Scientist: A proline lies amid the strands and short loop of the site on our target, an Lpp-LpqN domain-containing protein.

The target sequence is: MPTEEQLAYDLLRRTDYGRVATSMRALPFLAVARHVVVEGRILLRMHRGFGYHQACVGSVVAYGADNLSTETARDGQWTVQFVGMCETFTPTTRDLELFGPTPHYVDGDLFDPVYLRIDPQLAKVHTLTRAGDGASRALTPVGGPARCYSVSPSPP

The starting minibinder is: SNKKAEEYYNQLAEALRKYKDGEMTEDEVVAVAEKVKKEIEDSGDEELQLLYAYLLYILATELAELFYN

Modelled complex:
């Protein structure tokens, strides 16, 4: 049986894009990012020209993904959220291969990538189930997000 | 810290509801949000900061629900 933390990472890996919740003038804001999961860390790619990364760097942020827009969700519908410190980093060649190609243009400008890393401290999985699916309810613990225990520091 | 984070979340959520309903200006909502952020930062409570960031995600996704669908 996977832990909630392990399940959260497994679900995140099924998706390519998510949203980081941060503050713009102290108000909640969602910025879209391309993500990959590497060694218990969430790596993000954003367009530098939007400047949204500036609200994330050096801050505690929440990052999430879901399959709610999927017409056929054979494993049911879910959301995942991670909370942790966000910093810039220099991606390795391997990291860039995992991210894959960039868009060429964004809003008429050349795409200019900026890379962020989140070191999760909390994780949460929510499942949306039909009545009687006890397995899915067993994966939705009572209360707030669970503490992450298996994250290792990334080498410099 | 859980009850404290929820109290701060409710203050921000109420301000945003008032803004949507025309009962509060954007500048007034920002003032509420900045006060909440400052109090959490000044607390030095790491757990409060983590829980509030989680609740901000929940709030932001609820506000952007039409955006998702």
């Amino acid at each position: 049986m996977p832990t909630e933390e392990q399940l959260a990472y497994d679900l995140l890996r099924r998706t390519d894009y998510g949203r980081v919740a941060t503050s713009m003038r102290a108000l909640p804001f969602l910025a879209v990012a391309r993500h990959v999961v590497v060694e218990g860390r969430i790596l993000l790619r954003m367009h530098r020209g939007f400047g949204y990364h500036q609200a994330c760097v050096g801050s505690v942020v929440a990052y999430g993904a879901d399959n709610l827009s999927t017409e056929t969700a054979r494993d049911g519908q879910w959301t995942v959220q991670f909370v942790g410190m966000c910093e810039t980093f220099t991606p390795t060649t391997r990291d860039l291969e995992l991210f894959g190609p960039t868009p060429h243009y964004v809003d008429g400008d050349l795409f200019d990538p900026v890379y962020l890393r989140i070191d999760p401290q909390l994780a949460k999985v929510h499942t949306l189930t039909r009545a009687g699916d006890g397995a899915s309810r067993a994966l939705t613990p009572v209360g707030g997000p669970a503490r992450c225990y298996s994250v290792s520091p990334s080498p410099p | 810290s859980n009850k404290k984070a929820e109290e701060y979340y409710n203050q921000l959520a109420e301000a945003l509801r008032k803004y949507k309903d025309g009962e509060m200006t954007e500048d007034e909502v920002v003032a509420v949000a900045e006060k909440v952020k400052k109090e959490i930062e000044d607390s030095g409570d790491e757990e409060l900061q983590l829980l509030y960031a989680y609740l901000l995600y929940i709030l932001a996704t609820e506000l952007a629900e039409l955006f998702y669908n």

How do they meet?

Colleague: All structures and binding effects here are computed, and none is measured. The binder's third helix lies across the target's strands, reaching that proline, Pro28. Its second helix meets the target's Arg25, Ala26 and Leu27. Each trial edits the baseline, the best binder so far.

Scientist: What does Tyr54 to Leu do, in the third helix?

Colleague: It is predicted to be harmful. Tyr54 rests against the target's Gln81, Val83, Lys124 and Pro145 and hydrogen-bonds to His126. Leucine has neither the ring nor the hydroxyl, which may explain why no reliable placement emerges.

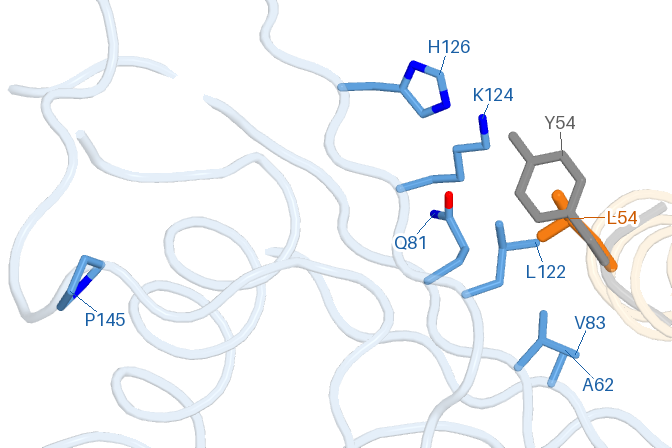
Tyr54 to Leu near the target's Val83, Lys124 and His126, with the old side chain gray, the new one orange and target residues blue. Throughout, dashed lines are the polar contacts of just the one model drawn; the discussion ignores those that don't recur across predictions.

Scientist: And Glu46 to Tyr, earlier in that helix?

Colleague: That is computed to be unfavorable. Glu46 has no lasting contact to lose, yet with tyrosine the binder's position becomes uncertain. The contacts don't explain it.

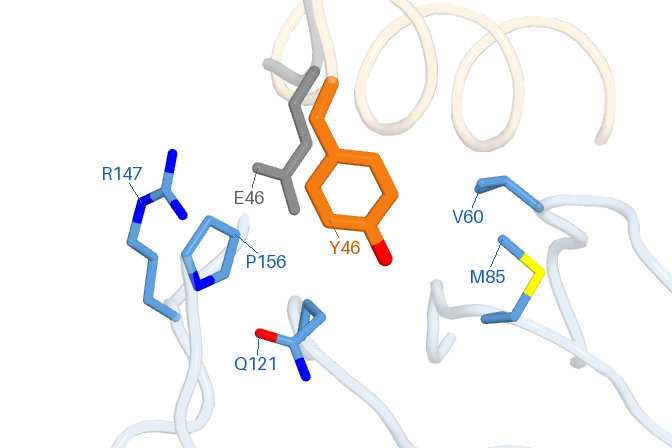
Glu46 to Tyr near the target's Val60, Gln121 and Pro156.

Scientist: What about Glu34 to Lys, Leu50 to Ala and Ala60 to Asp together?

Colleague: The variant is far inferior by the score, and has no dependable pose. In the baseline, Glu34 touches the target's Ala26, Leu50 covers Val83, Gln121 and Leu122, and Ala60 meets Pro28 and Leu30. Shrinking the leucine or pressing a charge against nonpolar residues could each be costly.

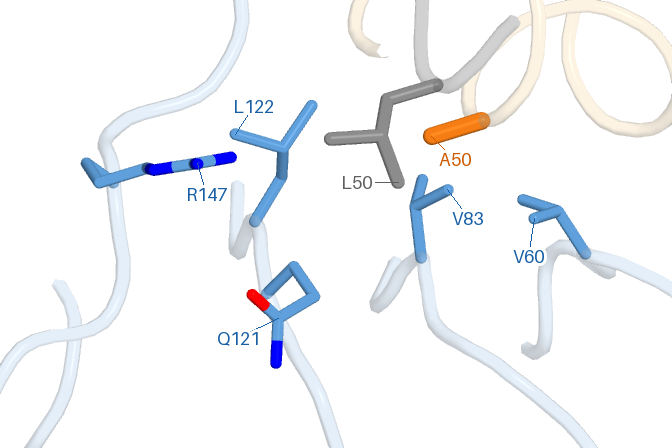
Leu50 to Ala, overlaid on the baseline pose, near the target's Val83, Gln121 and Leu122.

Scientist: How do Val30 to Trp, Leu56 to Met and Tyr68 to Trp fare?

Colleague: By the model, this binder is less likely to bind. Val30 sits against the target's Leu27 and Leu56 against Pro28, while Tyr68 has no regular partner. The variant cannot be placed reliably. Tryptophan may crowd Leu27, but the edits aren't separated.

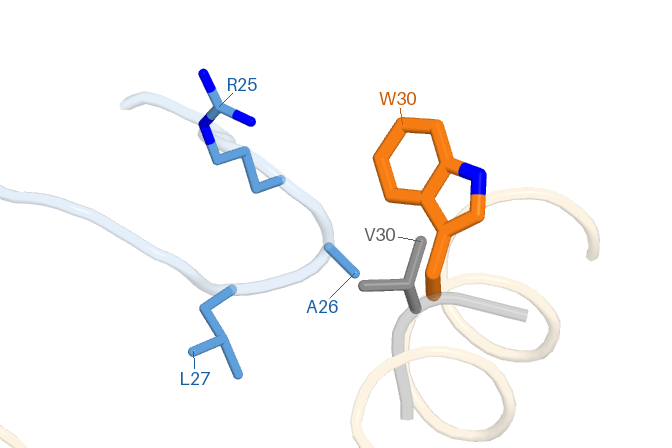
Val30 to Trp near the target's Arg25, Ala26 and Leu27.

Scientist: What happens with Tyr57 to Phe?

Colleague: It is predicted to be harmful. Tyr57 lies over the target's Ala21, Ala62, Tyr63, Gly64 and Gln81, where small side chains leave room for a ring. Phenylalanine keeps that ring but leaves the pose in doubt. The hydroxyl seems to matter, although no hydrogen bond is identified for it.

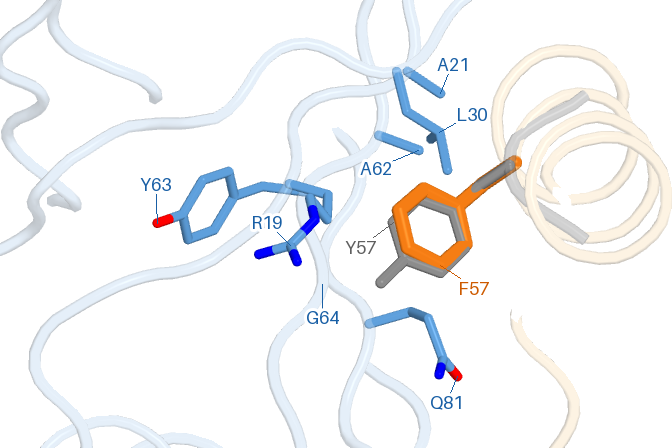
Tyr57 to Phe near the target's Ala21, Ala62, Gly64 and Gln81.

Scientist: Suppose Glu46 to Tyr comes with Leu55 to Tyr and Leu56 to Phe?

Colleague: The combination is computed to be favorable and becomes the baseline. The binder shifts, and Tyr46 reaches the target's Val60, Gln121 and Pro156. Phe56 covers Leu27 as well as Pro28, a nonpolar patch suited to a ring, while position 55 still has no stable contact. The binder's Leu63 also gains Pro28, and Leu51 leaves Pro145. Since Tyr46 alone is unfavorable, its effect apparently depends on the accompanying edits.

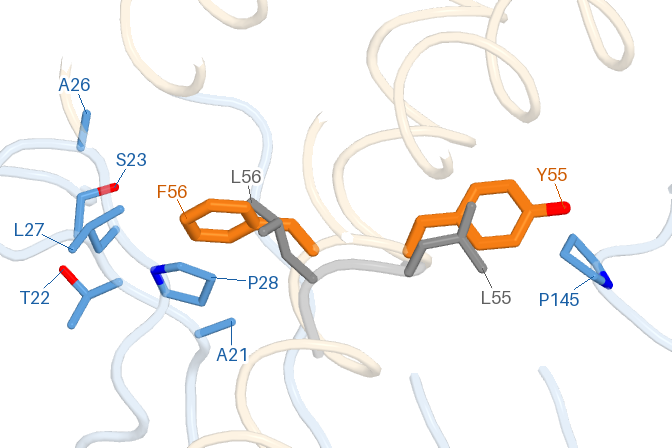
Leu56 to Phe and Leu55 to Tyr near the target's Leu27, Pro28 and Pro145.

Scientist: From there, what of Val30 to Pro, Phe56 to Ala and Leu63 to His?

Colleague: They are predicted to be very harmful, and no convincing complex forms. Val30 meets the target's Arg25 and Leu27, Phe56 meets Leu27 and Pro28, and Leu63 meets Pro28, so all the edits strike one region. Proline may distort the second helix, and alanine cannot fill a ring's space.

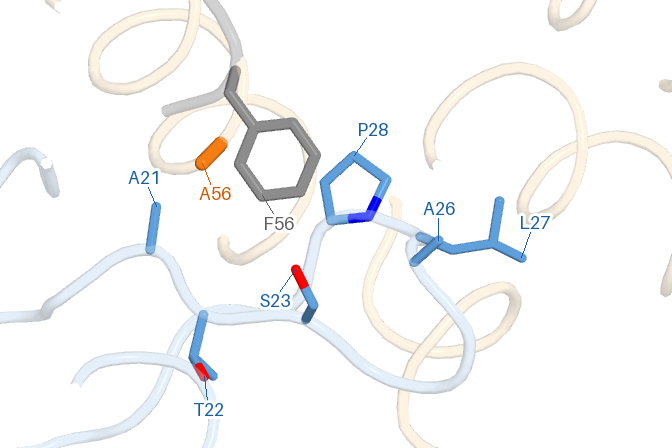
Phe56 to Ala, overlaid on the baseline pose, near the target's Leu27 and Pro28.

Scientist: And Val29 to Ala, Leu50 to Trp and Leu51 to Ile?

Colleague: That design is inferior by the score. Positions 29 and 51 still only graze the target. Trp50 keeps leucine's contacts with the target's Val60, Val83 and Gln121 and adds Leu122. However, the binder's Tyr46 loses Val60 and Gln121, and Ala53 loses Val60. The larger ring may be displacing its neighbors.

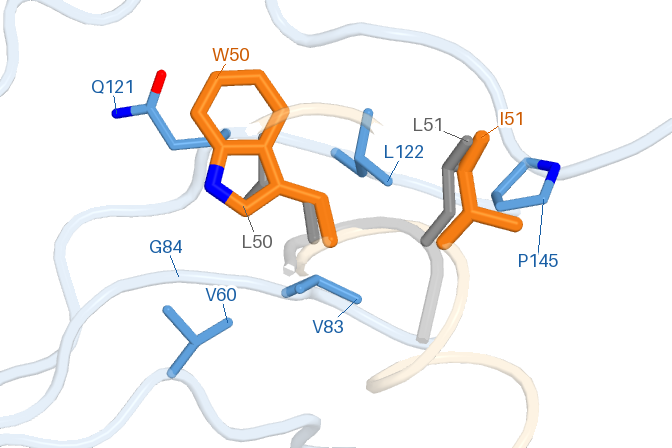
Leu50 to Trp and Leu51 to Ile near the target's Val60, Val83, Gln121 and Leu122.

Scientist: What does Leu63 to His do alone?

Colleague: It is predicted to be helpful and is carried forward. Histidine gives up leucine's contact with the target's Pro28, while the binder's Phe56 gains Ala21, Thr22 and Ser23. Perhaps the ring settles better as a result. This also suggests that the earlier loss involving His63 comes from Pro30, Ala56 or the combination.

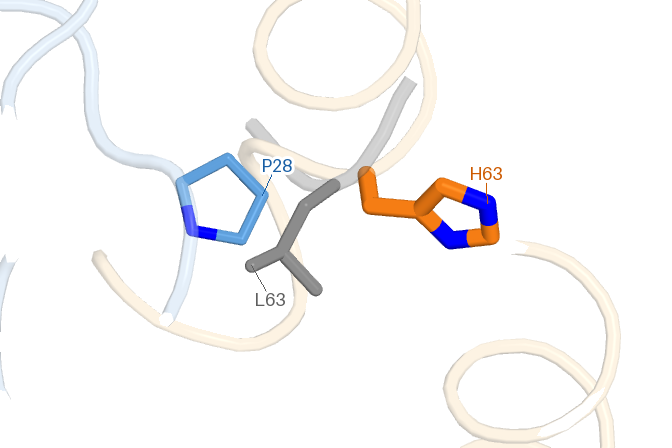
Leu63 to His near the target's Pro28.

Scientist: How about Ala53 to Leu, in the middle of the third helix?

Colleague: By the model, it is much less likely to bind. Ala53 fits against the target's Val60 and Val61. Leucine touches Val60 and Val83 instead, while the binder's Tyr54 loses Val83, Phe56 loses Ala26 and Thr61 loses Leu30. New contacts with the target's Pro145 don't compensate. The extra bulk probably props the helix away from the strands.

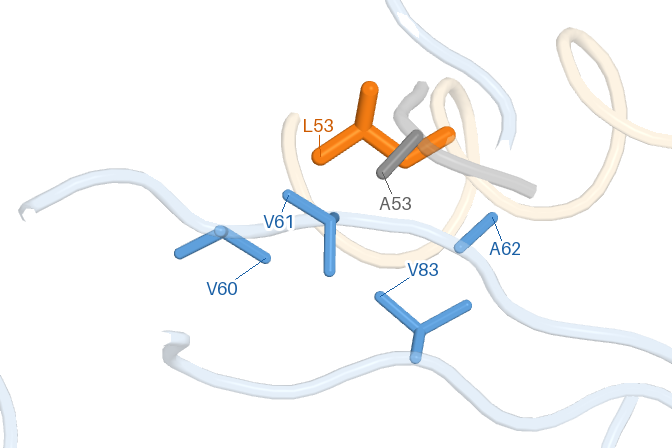
Ala53 to Leu near the target's Val60, Val61 and Val83.

Scientist: And Ala53 to Phe with Lys37 to Tyr, Leu59 to Ile and Ala60 to Ser?

Colleague: These are computed to be strongly unfavorable. Phe53 trades the target's Val61 for Thr22 and Ser23, Ser60 loses Pro28, and positions 37 and 59 remain marginal. The binder moves, breaking the salt bridge from its Glu26 to the target's Arg25 and pulling Leu16 off Pro28 and Tyr54 off Val83. Crowding at 53 fits again, though other edits may contribute.

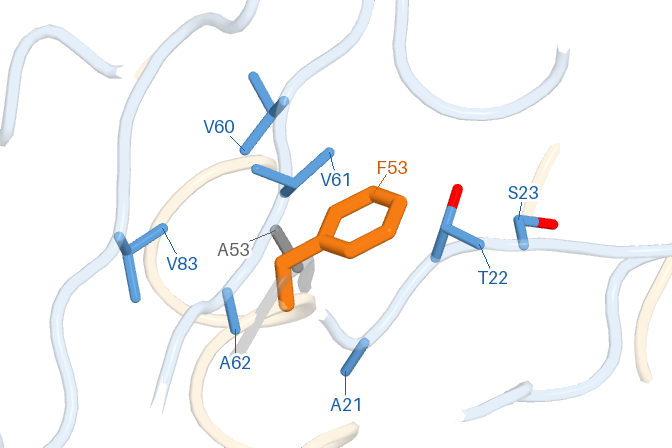
Ala53 to Phe near the target's Thr22, Ser23, Val60 and Val61.

Scientist: What comes of Tyr54 to Arg, Phe56 to Ile, Ile58 to Lys and Tyr68 to Met?

Colleague: The result is far inferior by the score, with no trustworthy pose. Ile58 has no steady partner, but the other edits all remove contacting rings. Those include Tyr68, which in this baseline touches the target's Phe29 and Leu30 and hydrogen-bonds to the Leu30 backbone. Arg54 might also repel the target's Lys124.

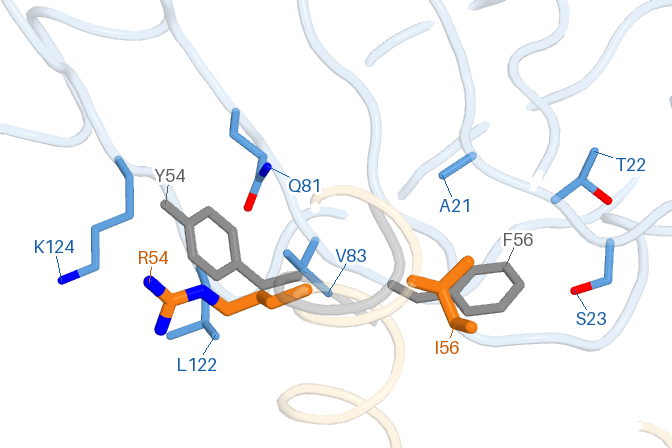
Tyr54 to Arg and Phe56 to Ile near the target's Ala21, Val83 and Lys124.

Scientist: What about Gly44 to Asn, in a loop, with Leu51 to Gln, Tyr55 to Leu and Phe56 to Leu?

Colleague: They are predicted to be very harmful. Position 44 stays off the target, and 51 and 55 lose only glancing contacts. Phe56 spans the target's Ala21 to Ser23 and Ala26 to Pro28, whereas leucine keeps only Pro28, which the binder's Ala60 now loses. The missing ring is a plausible cause, though it isn't isolated.

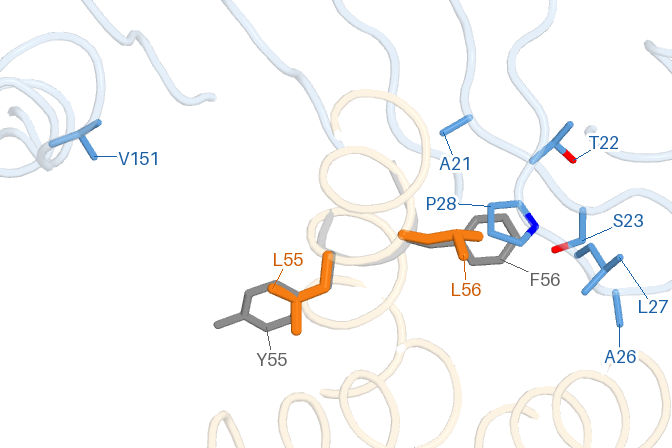
Phe56 to Leu and Tyr55 to Leu near the target's Ala21, Leu27, Pro28 and Val151.

Scientist: And Glu7 to Ala, Leu51 to Tyr, Thr61 to Glu and Ala64 to Glu?

Colleague: This design is superior by the score and becomes the baseline. Glu61 keeps threonine's contact with the target's Leu30 and forms a salt bridge with Arg19. Glu64 pairs with the same arginine, where alanine had no partner. Ala7 and Tyr51 make no lasting contact, and Phe56 lets go of Ala21, Thr22 and Ser23. Charge pairing is the likeliest explanation, but no single edit can take the credit.

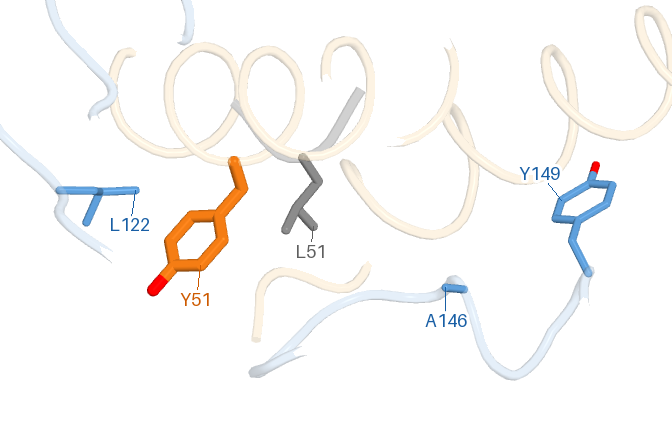
Leu51 to Tyr near the target's Leu122, Ala146 and Tyr149.

Scientist: How do Ala13 to Tyr, Gln49 to Ile and Tyr57 to Leu compare?

Colleague: Together they are computed to be highly unfavorable, and the placement is unresolved. Ala13 has no steady target contact, and Gln49 leans on the target's Val60. Tyr57 covers its usual patch plus Leu30. Given the phenylalanine result, losing this tyrosine is a reasonable suspect.

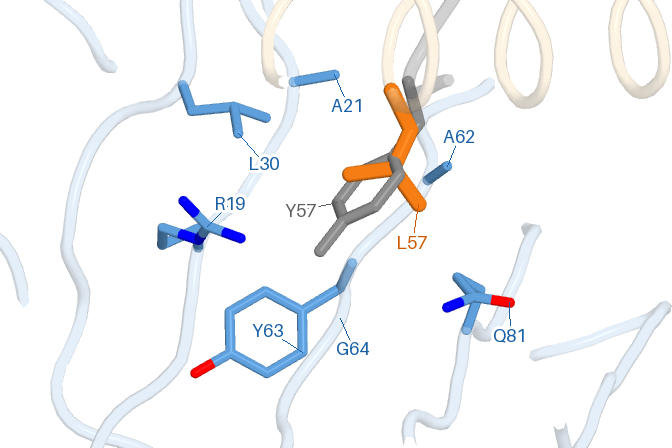
Tyr57 to Leu, overlaid on the baseline pose, near the target's Ala21, Leu30, Ala62 and Gln81.

Scientist: What does Leu59 to Gln do?

Colleague: It makes binding less likely, by the model. Either side chain just brushes the target's Pro28. The binder's Glu47 gains a salt bridge to Arg147, and Tyr51 reaches Leu122 and Pro145, but Phe56 loses Leu27. Leucine may help hold that ring in place.

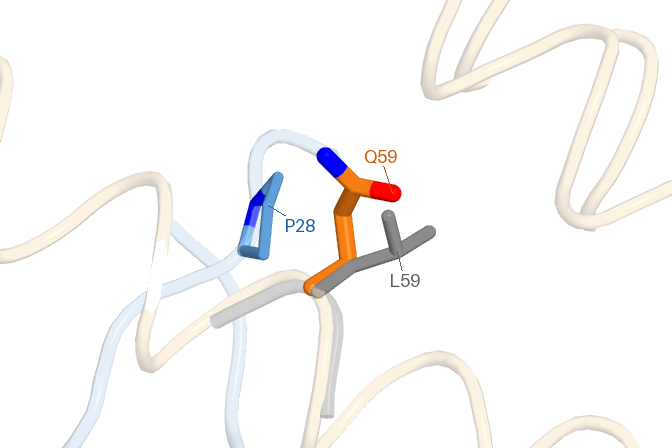
Leu59 to Gln near the target's Pro28.

Scientist: And Tyr54 to Thr?

Colleague: That is predicted to be very harmful, leaving no credible pose. Threonine has a hydroxyl, but is probably too short to reach the target's His126 or to cover Gln81, Val83 and Lys124 as tyrosine does. Its branched shape also suits helices poorly.

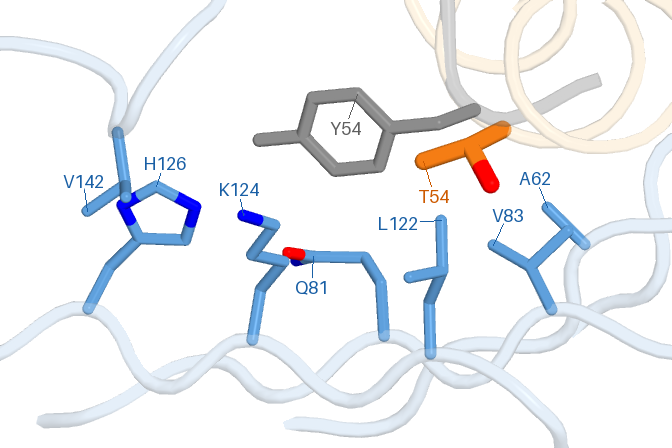
Tyr54 to Thr near the target's Gln81, Val83, Lys124 and His126.

Scientist: What about Tyr9 to Leu, Val29 to Leu, Ala33 to Arg and Tyr54 to Glu?

Colleague: The set is far inferior by the score. Glu54 forms a salt bridge with the target's Lys124 but gives up Gln81, Val83 and His126. Arg33 keeps Ala26 and adds a hydrogen bond to the Arg25 backbone, while position 9 stays off the interface. The binder shifts, and its positions 29, 30 and 56 all lose Leu27. The new polar contacts seem a poor exchange for the lost packing.

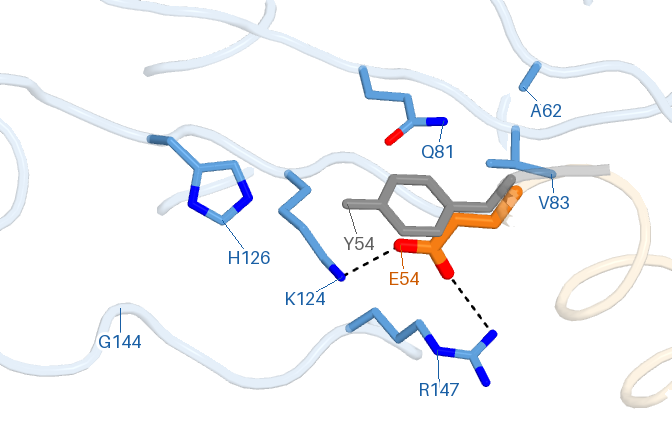
Tyr54 to Glu near the target's Gln81, Val83, Lys124 and His126.

Scientist: Which design is best overall?

Colleague: It is the baseline carrying Ala7, Tyr46, Tyr51, Tyr55, Phe56, Glu61, His63 and Glu64. It is far superior to the start by the score, and its interface is predicted with confidence.

Its sequence is: SNKKAEAYYNQLAEALRKYKDGEMTEDEVVAVAEKVKKEIEDSGDYELQLYYAYYFYILAEEHEELFYN

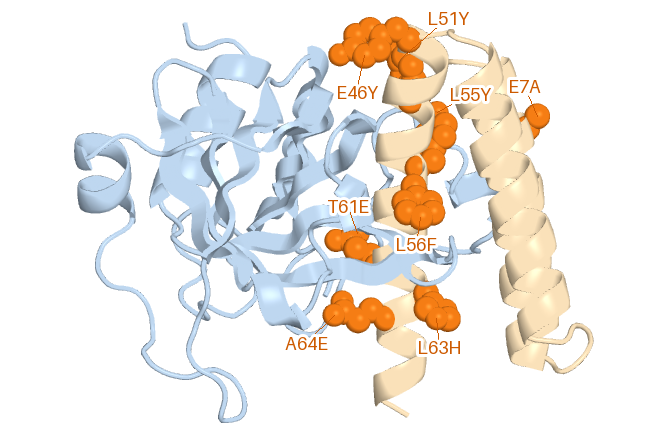
The final complex, with the target pale blue, the binder pale orange and side chains that differ from the start as orange spheres.

Scientist: So what does this target want from a binder?

Colleague: The predictions favor a helix anchored by tyrosines, with Tyr54 hydrogen-bonding to the target's His126 and Tyr57 lying over Ala62 and Gly64. Around them, they favor Phe56 against Leu27 and Pro28, a small alanine at 53, and Leu50 with Tyr46 near Val60 and Gln121. Leucine is preferred to glutamine at 59, and histidine to leucine at 63. Mostly on evidence from combined edits, they also favor alanine at 60 and valine at 30. Acidic side chains suit the target's arginines, with Glu61 and Glu64 facing Arg19, and Glu26 and Asp27 facing Arg25. The predictions argue against replacing either anchoring tyrosine, adding bulk at 53, shrinking the ring at 56, or trading close nonpolar packing for a new salt bridge.